# Mutating a minibinder against a DUF427 protein

The target was a DUF427 domain-containing protein from Hyphomicrobiales.

Target sequence: MNAFAKIEVPPVEGAIRNPGNPHHFMVLKPVKGTVSIFRGEDLLARTTNALRLIEIGKTVYDPTLYIPAKDVVISLEEIDKNSQCPLKGQASYYEYEGEEIAWSYTEPYDFADGLKDHFSFWASKVWIEEGE

Starting binder sequence: DEEDEEDEEDEEEIKYEAFQEFIENYDEILQEVKPKVFASLINSGPSVNTKRGAKSFLKQFRRQVKDEMEAYLLKLESEIAQQ

Here is the predicted structure of the unmutated complex.
Amino acid sequence: MNAFAKIEVPPVEGAIRNPGNPHHFMVLKPVKGTVSIFRGEDLLARTTNALRLIEIGKTVYDPTLYIPAKDVVISLEEIDKNSQCPLKGQASYYEYEGEEIAWSYTEPYDFADGLKDHFSFWASKVWIEEGE
Amino acid sequence: DEEDEEDEEDEEEIKYEAFQEFIENYDEILQEVKPKVFASLINSGPSVNTKRGAKSFLKQFRRQVKDEMEAYLLKLESEIAQQ
Repeated sequence: MNAFAKIEVPPVEGAIRNPGNPHHFMVLKPVKGTVSIFRGEDLLARTTNALRLIEIGKTVYDPTLYIPAKDVVISLEEIDKNSQCPLKGQASYYEYEGEEIAWSYTEPYDFADGLKDHFSFWASKVWIEEGE
Repeated sequence: DEEDEEDEEDEEEIKYEAFQEFIENYDEILQEVKPKVFASLINSGPSVNTKRGAKSFLKQFRRQVKDEMEAYLLKLESEIAQQ
């Protein structure tokens, strides 16, 4: 028995929502300043146009940086690995020097199109510097 | 003036009933509270344009979920008292 009203979620401008679960949603926010991504001595990417993805499912997930593909300065090789997210779409995975280090939503849903042409890097495998 | 034992017993019974409903529905309530807090913080909380702001956002999310769960219990008490 549930005698209380459902909790109302305030509207969020620009929210990207899972159509199958309205409590599963994200926002993409521009990152202020320069983002540089390194692996060892190699610069992998540098941009002033990074996005930070903030997503809630069962809880808020760790924020993730998305880097415009044009600002990646090395060659990433696609590997035989894909995944599906009901909020974002289909992701492909990429290696650098034989190790998987990045992914990209190569087939994002129309409502998640802001992810198109961006890469995100595994935080455990790269060094990330954010300027302000 | 007459604040009697019936009024005190009614308050304790209301609190007990509200707590039992809260515990019984805890996971459902939590799943509604979290997106509310998230949305509120996106709209008016720390800017996530910076690394420092993003860290503050996560910290405030955890604190406000706790506060909202406590507020929800008080809301249940109020609603039961009106029955």

All structures and binding effects here were model predictions, and experiments might show something different.

## A54R

The binder's A54, in its second helix, rested against target R52. The binder with A54R was predicted to underperform the baseline, which at this point was the starting design. No reliable pose emerged, so the new contacts were unknown. A long, positive side chain beside the target's own arginine probably brought both crowding and repulsion.

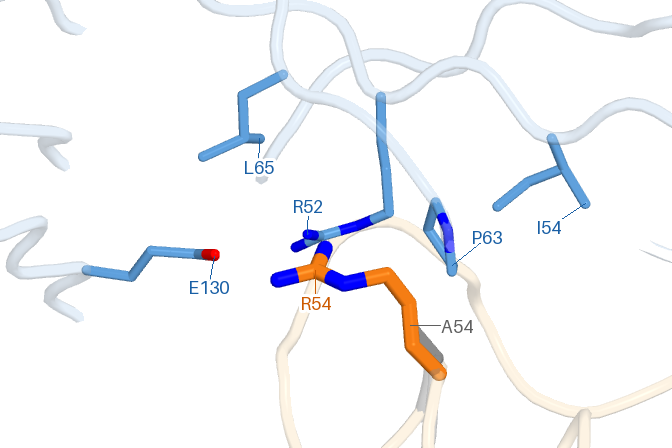
A54R overlaid on the baseline pose near target R52, I54 and E130, with the old side chain gray, the new one orange and target residues blue. Dashes in these pictures mark polar contacts in a single prediction; only those that persist from model to model count as bonds in the text.

## A39S+I42V+F61D

In the binder's first helix, A39 touched target P10 and I42 touched V12 and V27, while F61 in the second helix lay against target I56 and V60. The three mutations loosened the predicted grip, and the placement became uncertain. Each made a nonpolar contact residue smaller or more polar, which plausibly suited these greasy surfaces poorly, but their effects could not be separated.

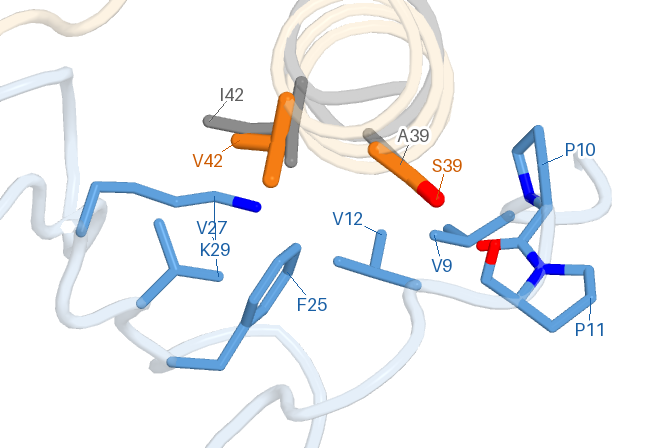
I42V and A39S overlaid on the baseline pose near target P10, V12 and V27.

## L58A

Binder L58, in the second helix, packed against target V60 and P63. L58A made the binder less sticky in the model and left it without a dependable pose. Alanine was probably too short to cover that hydrophobic patch.

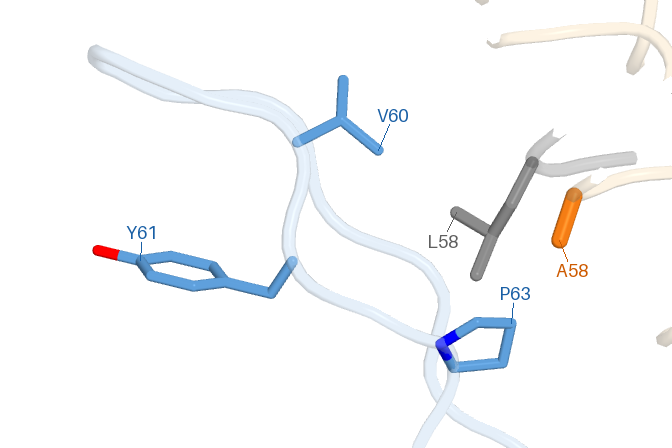
L58A with target V60, Y61 and P63.

## K51R

Binder K51, at the start of the second helix, only grazed target R52, E130 and E132. For predicted binding, K51R was about neutral, and the baseline stayed unchanged. Keeping the charge at a marginal contact may have altered little, though the pose was too uncertain to check.

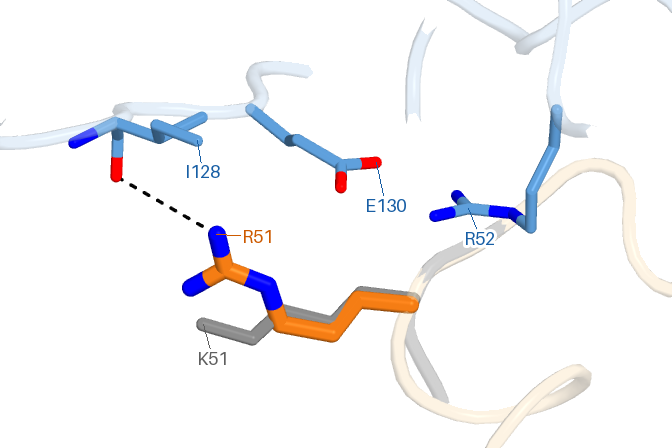
K51R with target R52, I128 and E130.

## N43A

Binder N43, late in the first helix, hydrogen bonded to the backbone of target P11. The binder with N43A fell short of the baseline in predicted binding and had no trustworthy pose. Alanine's methyl group cannot hydrogen bond, so the mutation likely removed an anchor on this target loop.

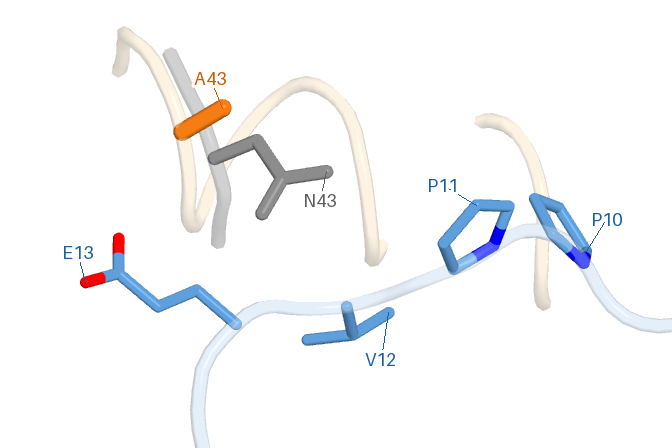
N43A with target P10, P11, V12 and E13.

## L58Q

This mutant put glutamine in place of the binder leucine that contacted target V60 and P63. The modelled hold on the target weakened, and the binder could not be placed reliably. Glutamine has the reach that alanine lacks but ends in a polar amide, so the two results together suggested a need for both size and hydrophobicity.

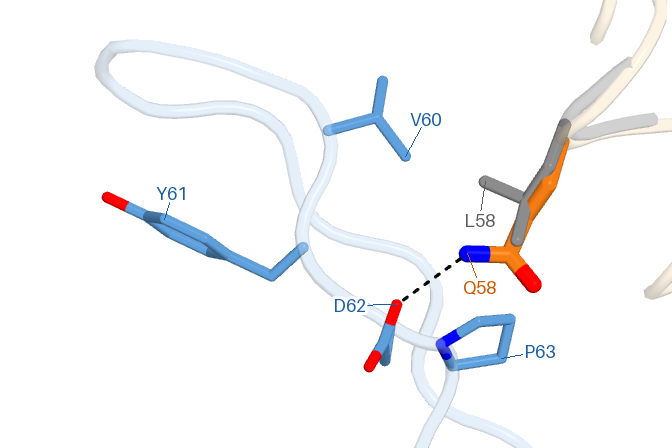
L58Q with target V60, D62 and P63.

## E21L+I42L+N49G

Binder E21, in the first helix, brushed target A3 and F4, and I42 sat on target V12 and V27. N49, in the binder's loop between the helices, hydrogen bonded to the backbone of target P30 and paired backbone to backbone with target K32. The combination lowered predicted stickiness and gave no clear pose. Losing the asparagine side chain was one possible cause, but this mutant alone could not distinguish it from the leucine substitutions.

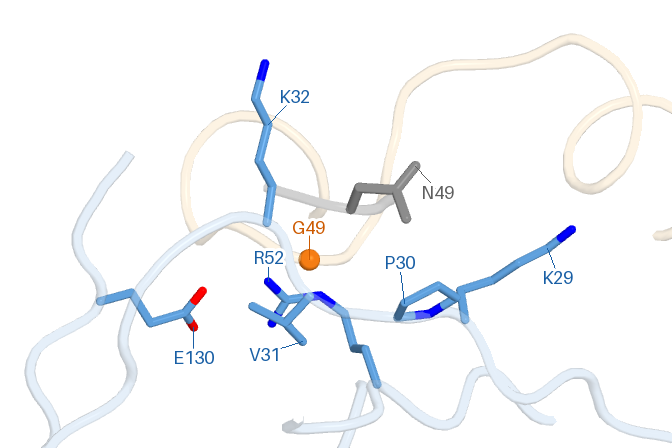
N49G overlaid on the baseline pose near target K29, P30, V31 and K32.

## N49G

Here only binder N49, the partner of target P30 and K32, was changed. N49G was harmful to computed binding, with no settled pose. Glycine could in principle keep the backbone pairing, but it had no side chain to offer P30 and may have made the loop floppier. The preceding triple mutant therefore already contained a mutation that was unfavorable by itself.

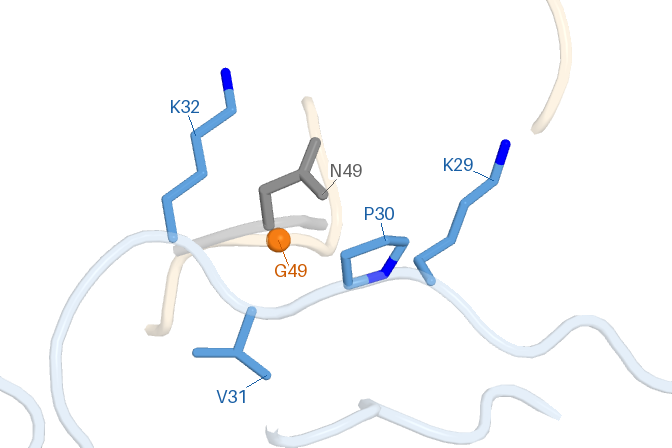
N49G with target K29, P30, V31 and K32.

## N43S

Serine replaced the binder asparagine that bonded to the backbone of target P11. The binder with N43S was predicted to bind less well than the baseline, and its position was unresolved. Serine can donate a hydrogen bond but is shorter than asparagine. Taken with N43A, this suggested that the site needed a donor with enough reach.

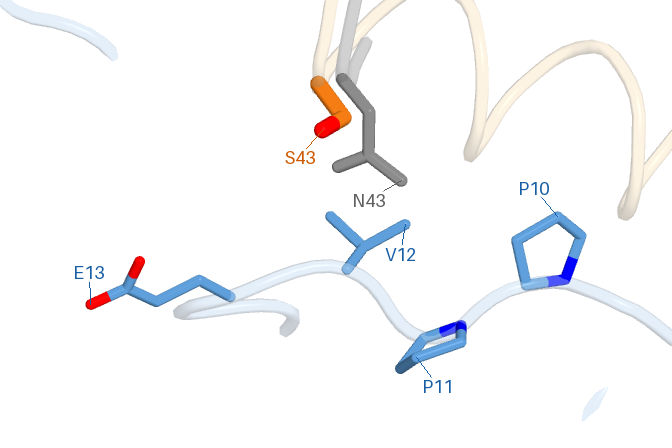
N43S overlaid on the baseline pose near target P10, P11, V12 and E13.

## N49D

This mutation swapped the amide of binder N49, which bonded to target P30, for a carboxylate of similar shape. It slackened the predicted grip and produced no convincing pose. A proline backbone offers a carbonyl acceptor but no NH, so its partner must be a donor. Neither charged aspartate nor glycine has a side-chain donor, which could explain both results.

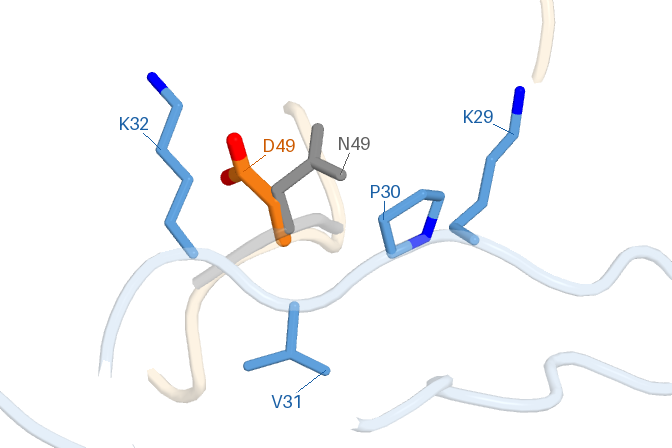
N49D with target K29, P30, V31 and K32.

## P35A

Binder P35 sat within the first helix, against target V9 and H23. P35A made the binder stickier in the prediction and became the new baseline.

A35 kept the V9 contact but not the one with H23. Instead, binder Q31 packed against target H23 and binder E32 hydrogen bonded to it. Binder N49 also gained packing against target K32, while binder V33 lost touch with target I7. Proline disrupts helical hydrogen bonding, so alanine probably let the helix settle into a shape that fitted the target better.

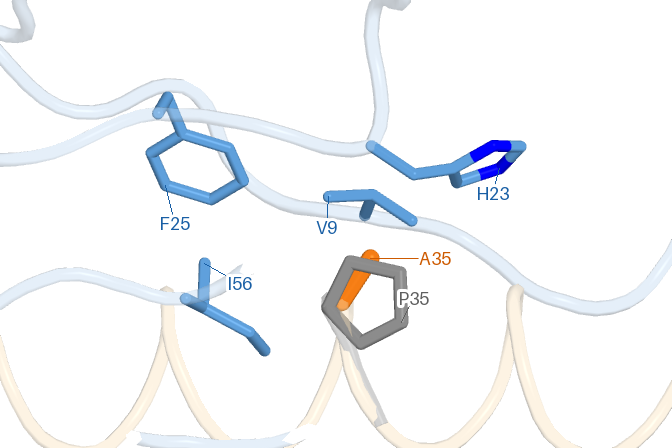
P35A with target V9, H23, F25 and I56.

## E32V+F38W+V48Q

In the binder's first helix, E32 touched target I7 and hydrogen bonded to H23, and F38 nestled among target F25, I54, E55, I56 and V60. Loop residue V48 lay against target K29 and I54, with its backbone bonded to R52. Together, the mutations were very harmful to predicted binding, and no credible pose remained. Tryptophan may have overfilled the F38 site, glutamine may have suited I54 poorly, and valine could not keep the H23 bond. None was tested alone.

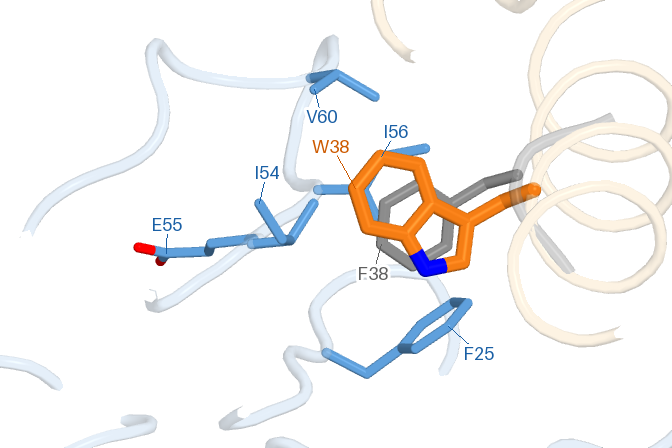
F38W overlaid on the baseline pose near target F25, I54, I56 and V60.

## E32R+K34Q+L76M

Binder E32 contacted target I7 and H23, and nearby K34 hydrogen bonded to the backbone of target K58. L76, far along the binder's second helix, only skimmed target A3. The binder with all three mutations was predicted to outbind the baseline by a wide margin, and it became the baseline, with P35A retained.

R32 gave up the hydrogen bond to H23 but packed against target F4, I7 and H23. Q34 kept the K58 backbone bond and added both packing and a hydrogen bond with target T59. M76 made no lasting contact, and binder A35 now touched target H23.

Arginine's long side chain may have covered the target's N-terminal segment better, while neutral glutamine may have eased repulsion near target K58. The contacts pointed toward these two positions, but no mutant isolated either one.

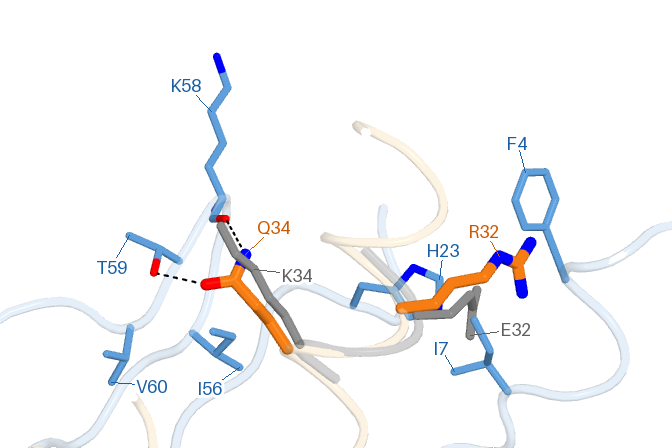
E32R and K34Q with target F4, I7, H23, K58 and T59.

## E21L+N49G+K51R

In the new baseline, binder E21 had no stable target contact, N49 still bonded to target P30 and K32, and K51 rested on target E130. These mutations greatly loosened the modelled grip and left the pose undetermined. N49G was a likely contributor, given its earlier result alone, although the other two could have added to the loss.

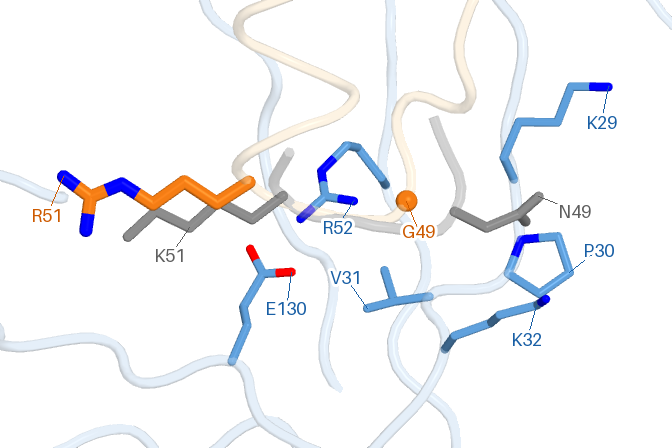
N49G and K51R overlaid on the baseline pose near target P30, K32, R52 and E130.

## K51R

K51R was tried alone again, now with the binder lysine packed against target E130. This time it made the binder far less sticky in the model.

R51 still packed against E130 and added a hydrogen bond to it involving backbone, while binder A35 lost contact with target H23. Those small shifts did not explain so large a drop. Since the same mutation had been about neutral in the starting design, its effect apparently depended on the rest of the binder.

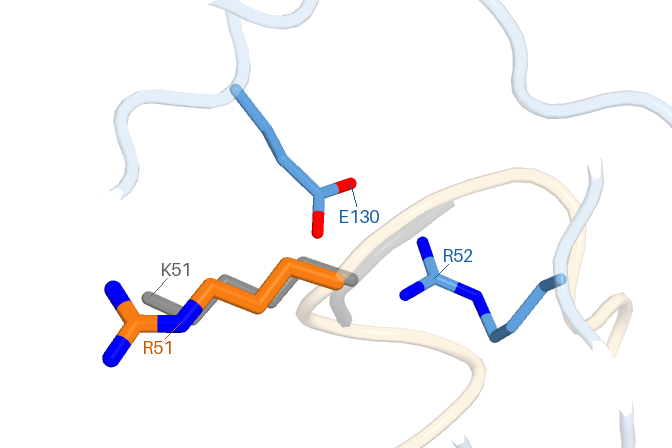
K51R with target R52 and E130.

## F61S

The ring of binder F61 covered target I56 and V60. For predicted binding, F61S was very damaging.

S61 touched only V60, and binder Q34 lost its hydrogen bond to target T59 while gaining contact with I56. Binder L58 now touched target D62, and binder R62 formed a salt bridge with it. These additions apparently could not replace the ring's hydrophobic coverage, a reading also consistent with the earlier mutant containing F61D.

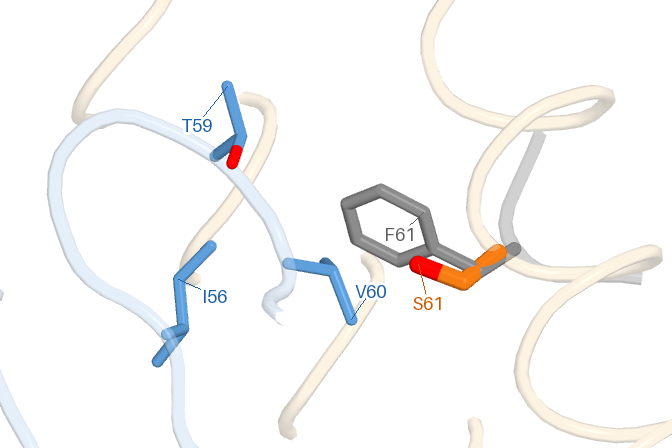
F61S with target I56, T59 and V60.

## Q31E+N49G+K51R

Binder Q31 leaned on target H23, N49 held target P30 and K32, and K51 touched target E130. The triple mutant trailed the baseline badly in predicted binding and had no well-defined pose. N49G had hurt by itself on the starting design, as had K51R on this baseline, so little could be inferred about Q31E.

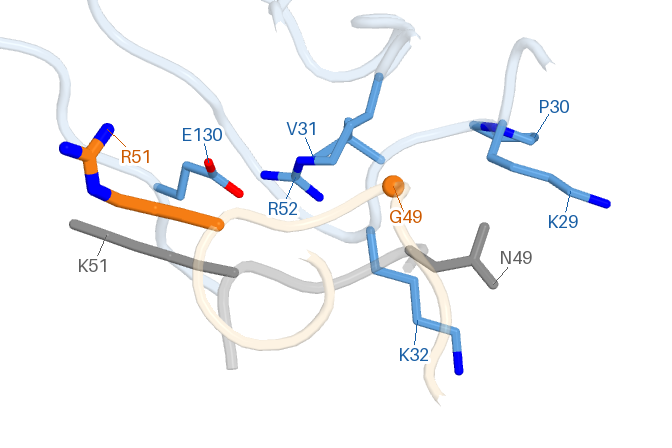
N49G and K51R overlaid on the baseline pose near target K29, P30, K32 and E130.

## F38K

Binder F38 occupied the largely nonpolar site formed by target F25, I54, E55, I56 and V60. F38K sharply weakened the predicted hold, and the binder could not be positioned with confidence. Even with target E55 nearby, a flexible, charged lysine was probably a poor substitute for an aromatic ring among these hydrophobic residues.

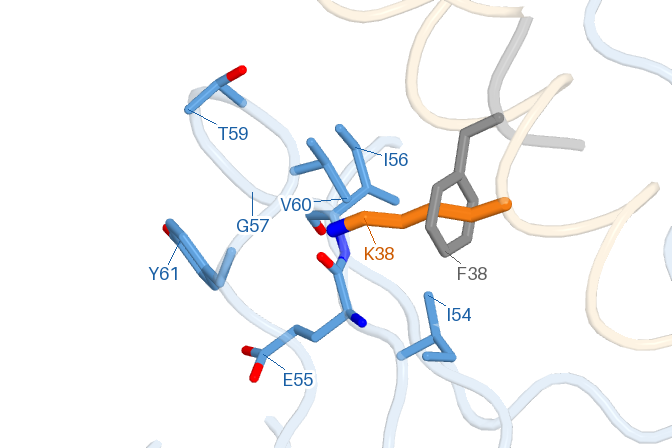
F38K overlaid on the baseline pose near target I54, E55, I56 and V60.

## The resulting design

The best design carried E32R+K34Q+P35A+L76M. It was predicted to bind far better than the starting design, and its interface was modelled with confidence.

Final binder sequence: DEEDEEDEEDEEEIKYEAFQEFIENYDEILQRVQAKVFASLINSGPSVNTKRGAKSFLKQFRRQVKDEMEAYLLKMESEIAQQ

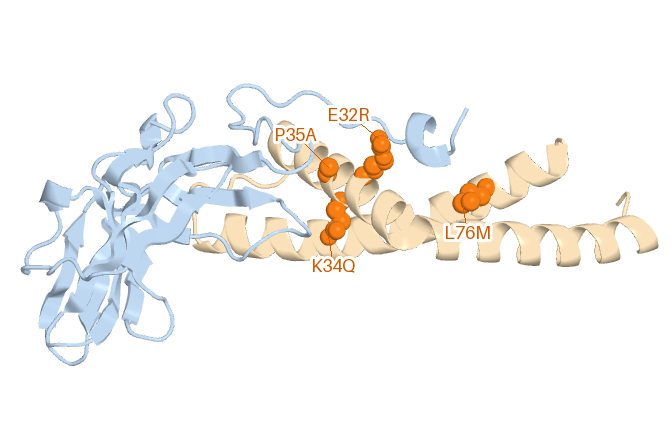
The whole final complex, with the target pale blue, the binder pale orange and the side chains that differ from the start as orange spheres.

## What this target wants from a binder

The predictions favored large hydrophobic side chains over the target's F25, I54, I56, V60 and P63 surface, supplied by binder F38, L58 and F61. Binder A39, I42, V48 and F57 added nonpolar packing but were not tested individually. Asparagine was preferred at binder positions 43 and 49, probably as a hydrogen bond donor to the backbones of target P11 and P30.

In the first helix, the model preferred alanine to proline at position 35. It also favored the combination that placed R32 against target F4, I7 and H23 and Q34 against target K58 and T59, with M76 as a possible passenger.

The changes to avoid, by these predictions, were small, polar or charged replacements in the hydrophobic patch, shortening either asparagine, and aspartate at position 49. Arginine was also disfavored at binder position 54, beside target R52, and at position 51, where the final design did better with lysine.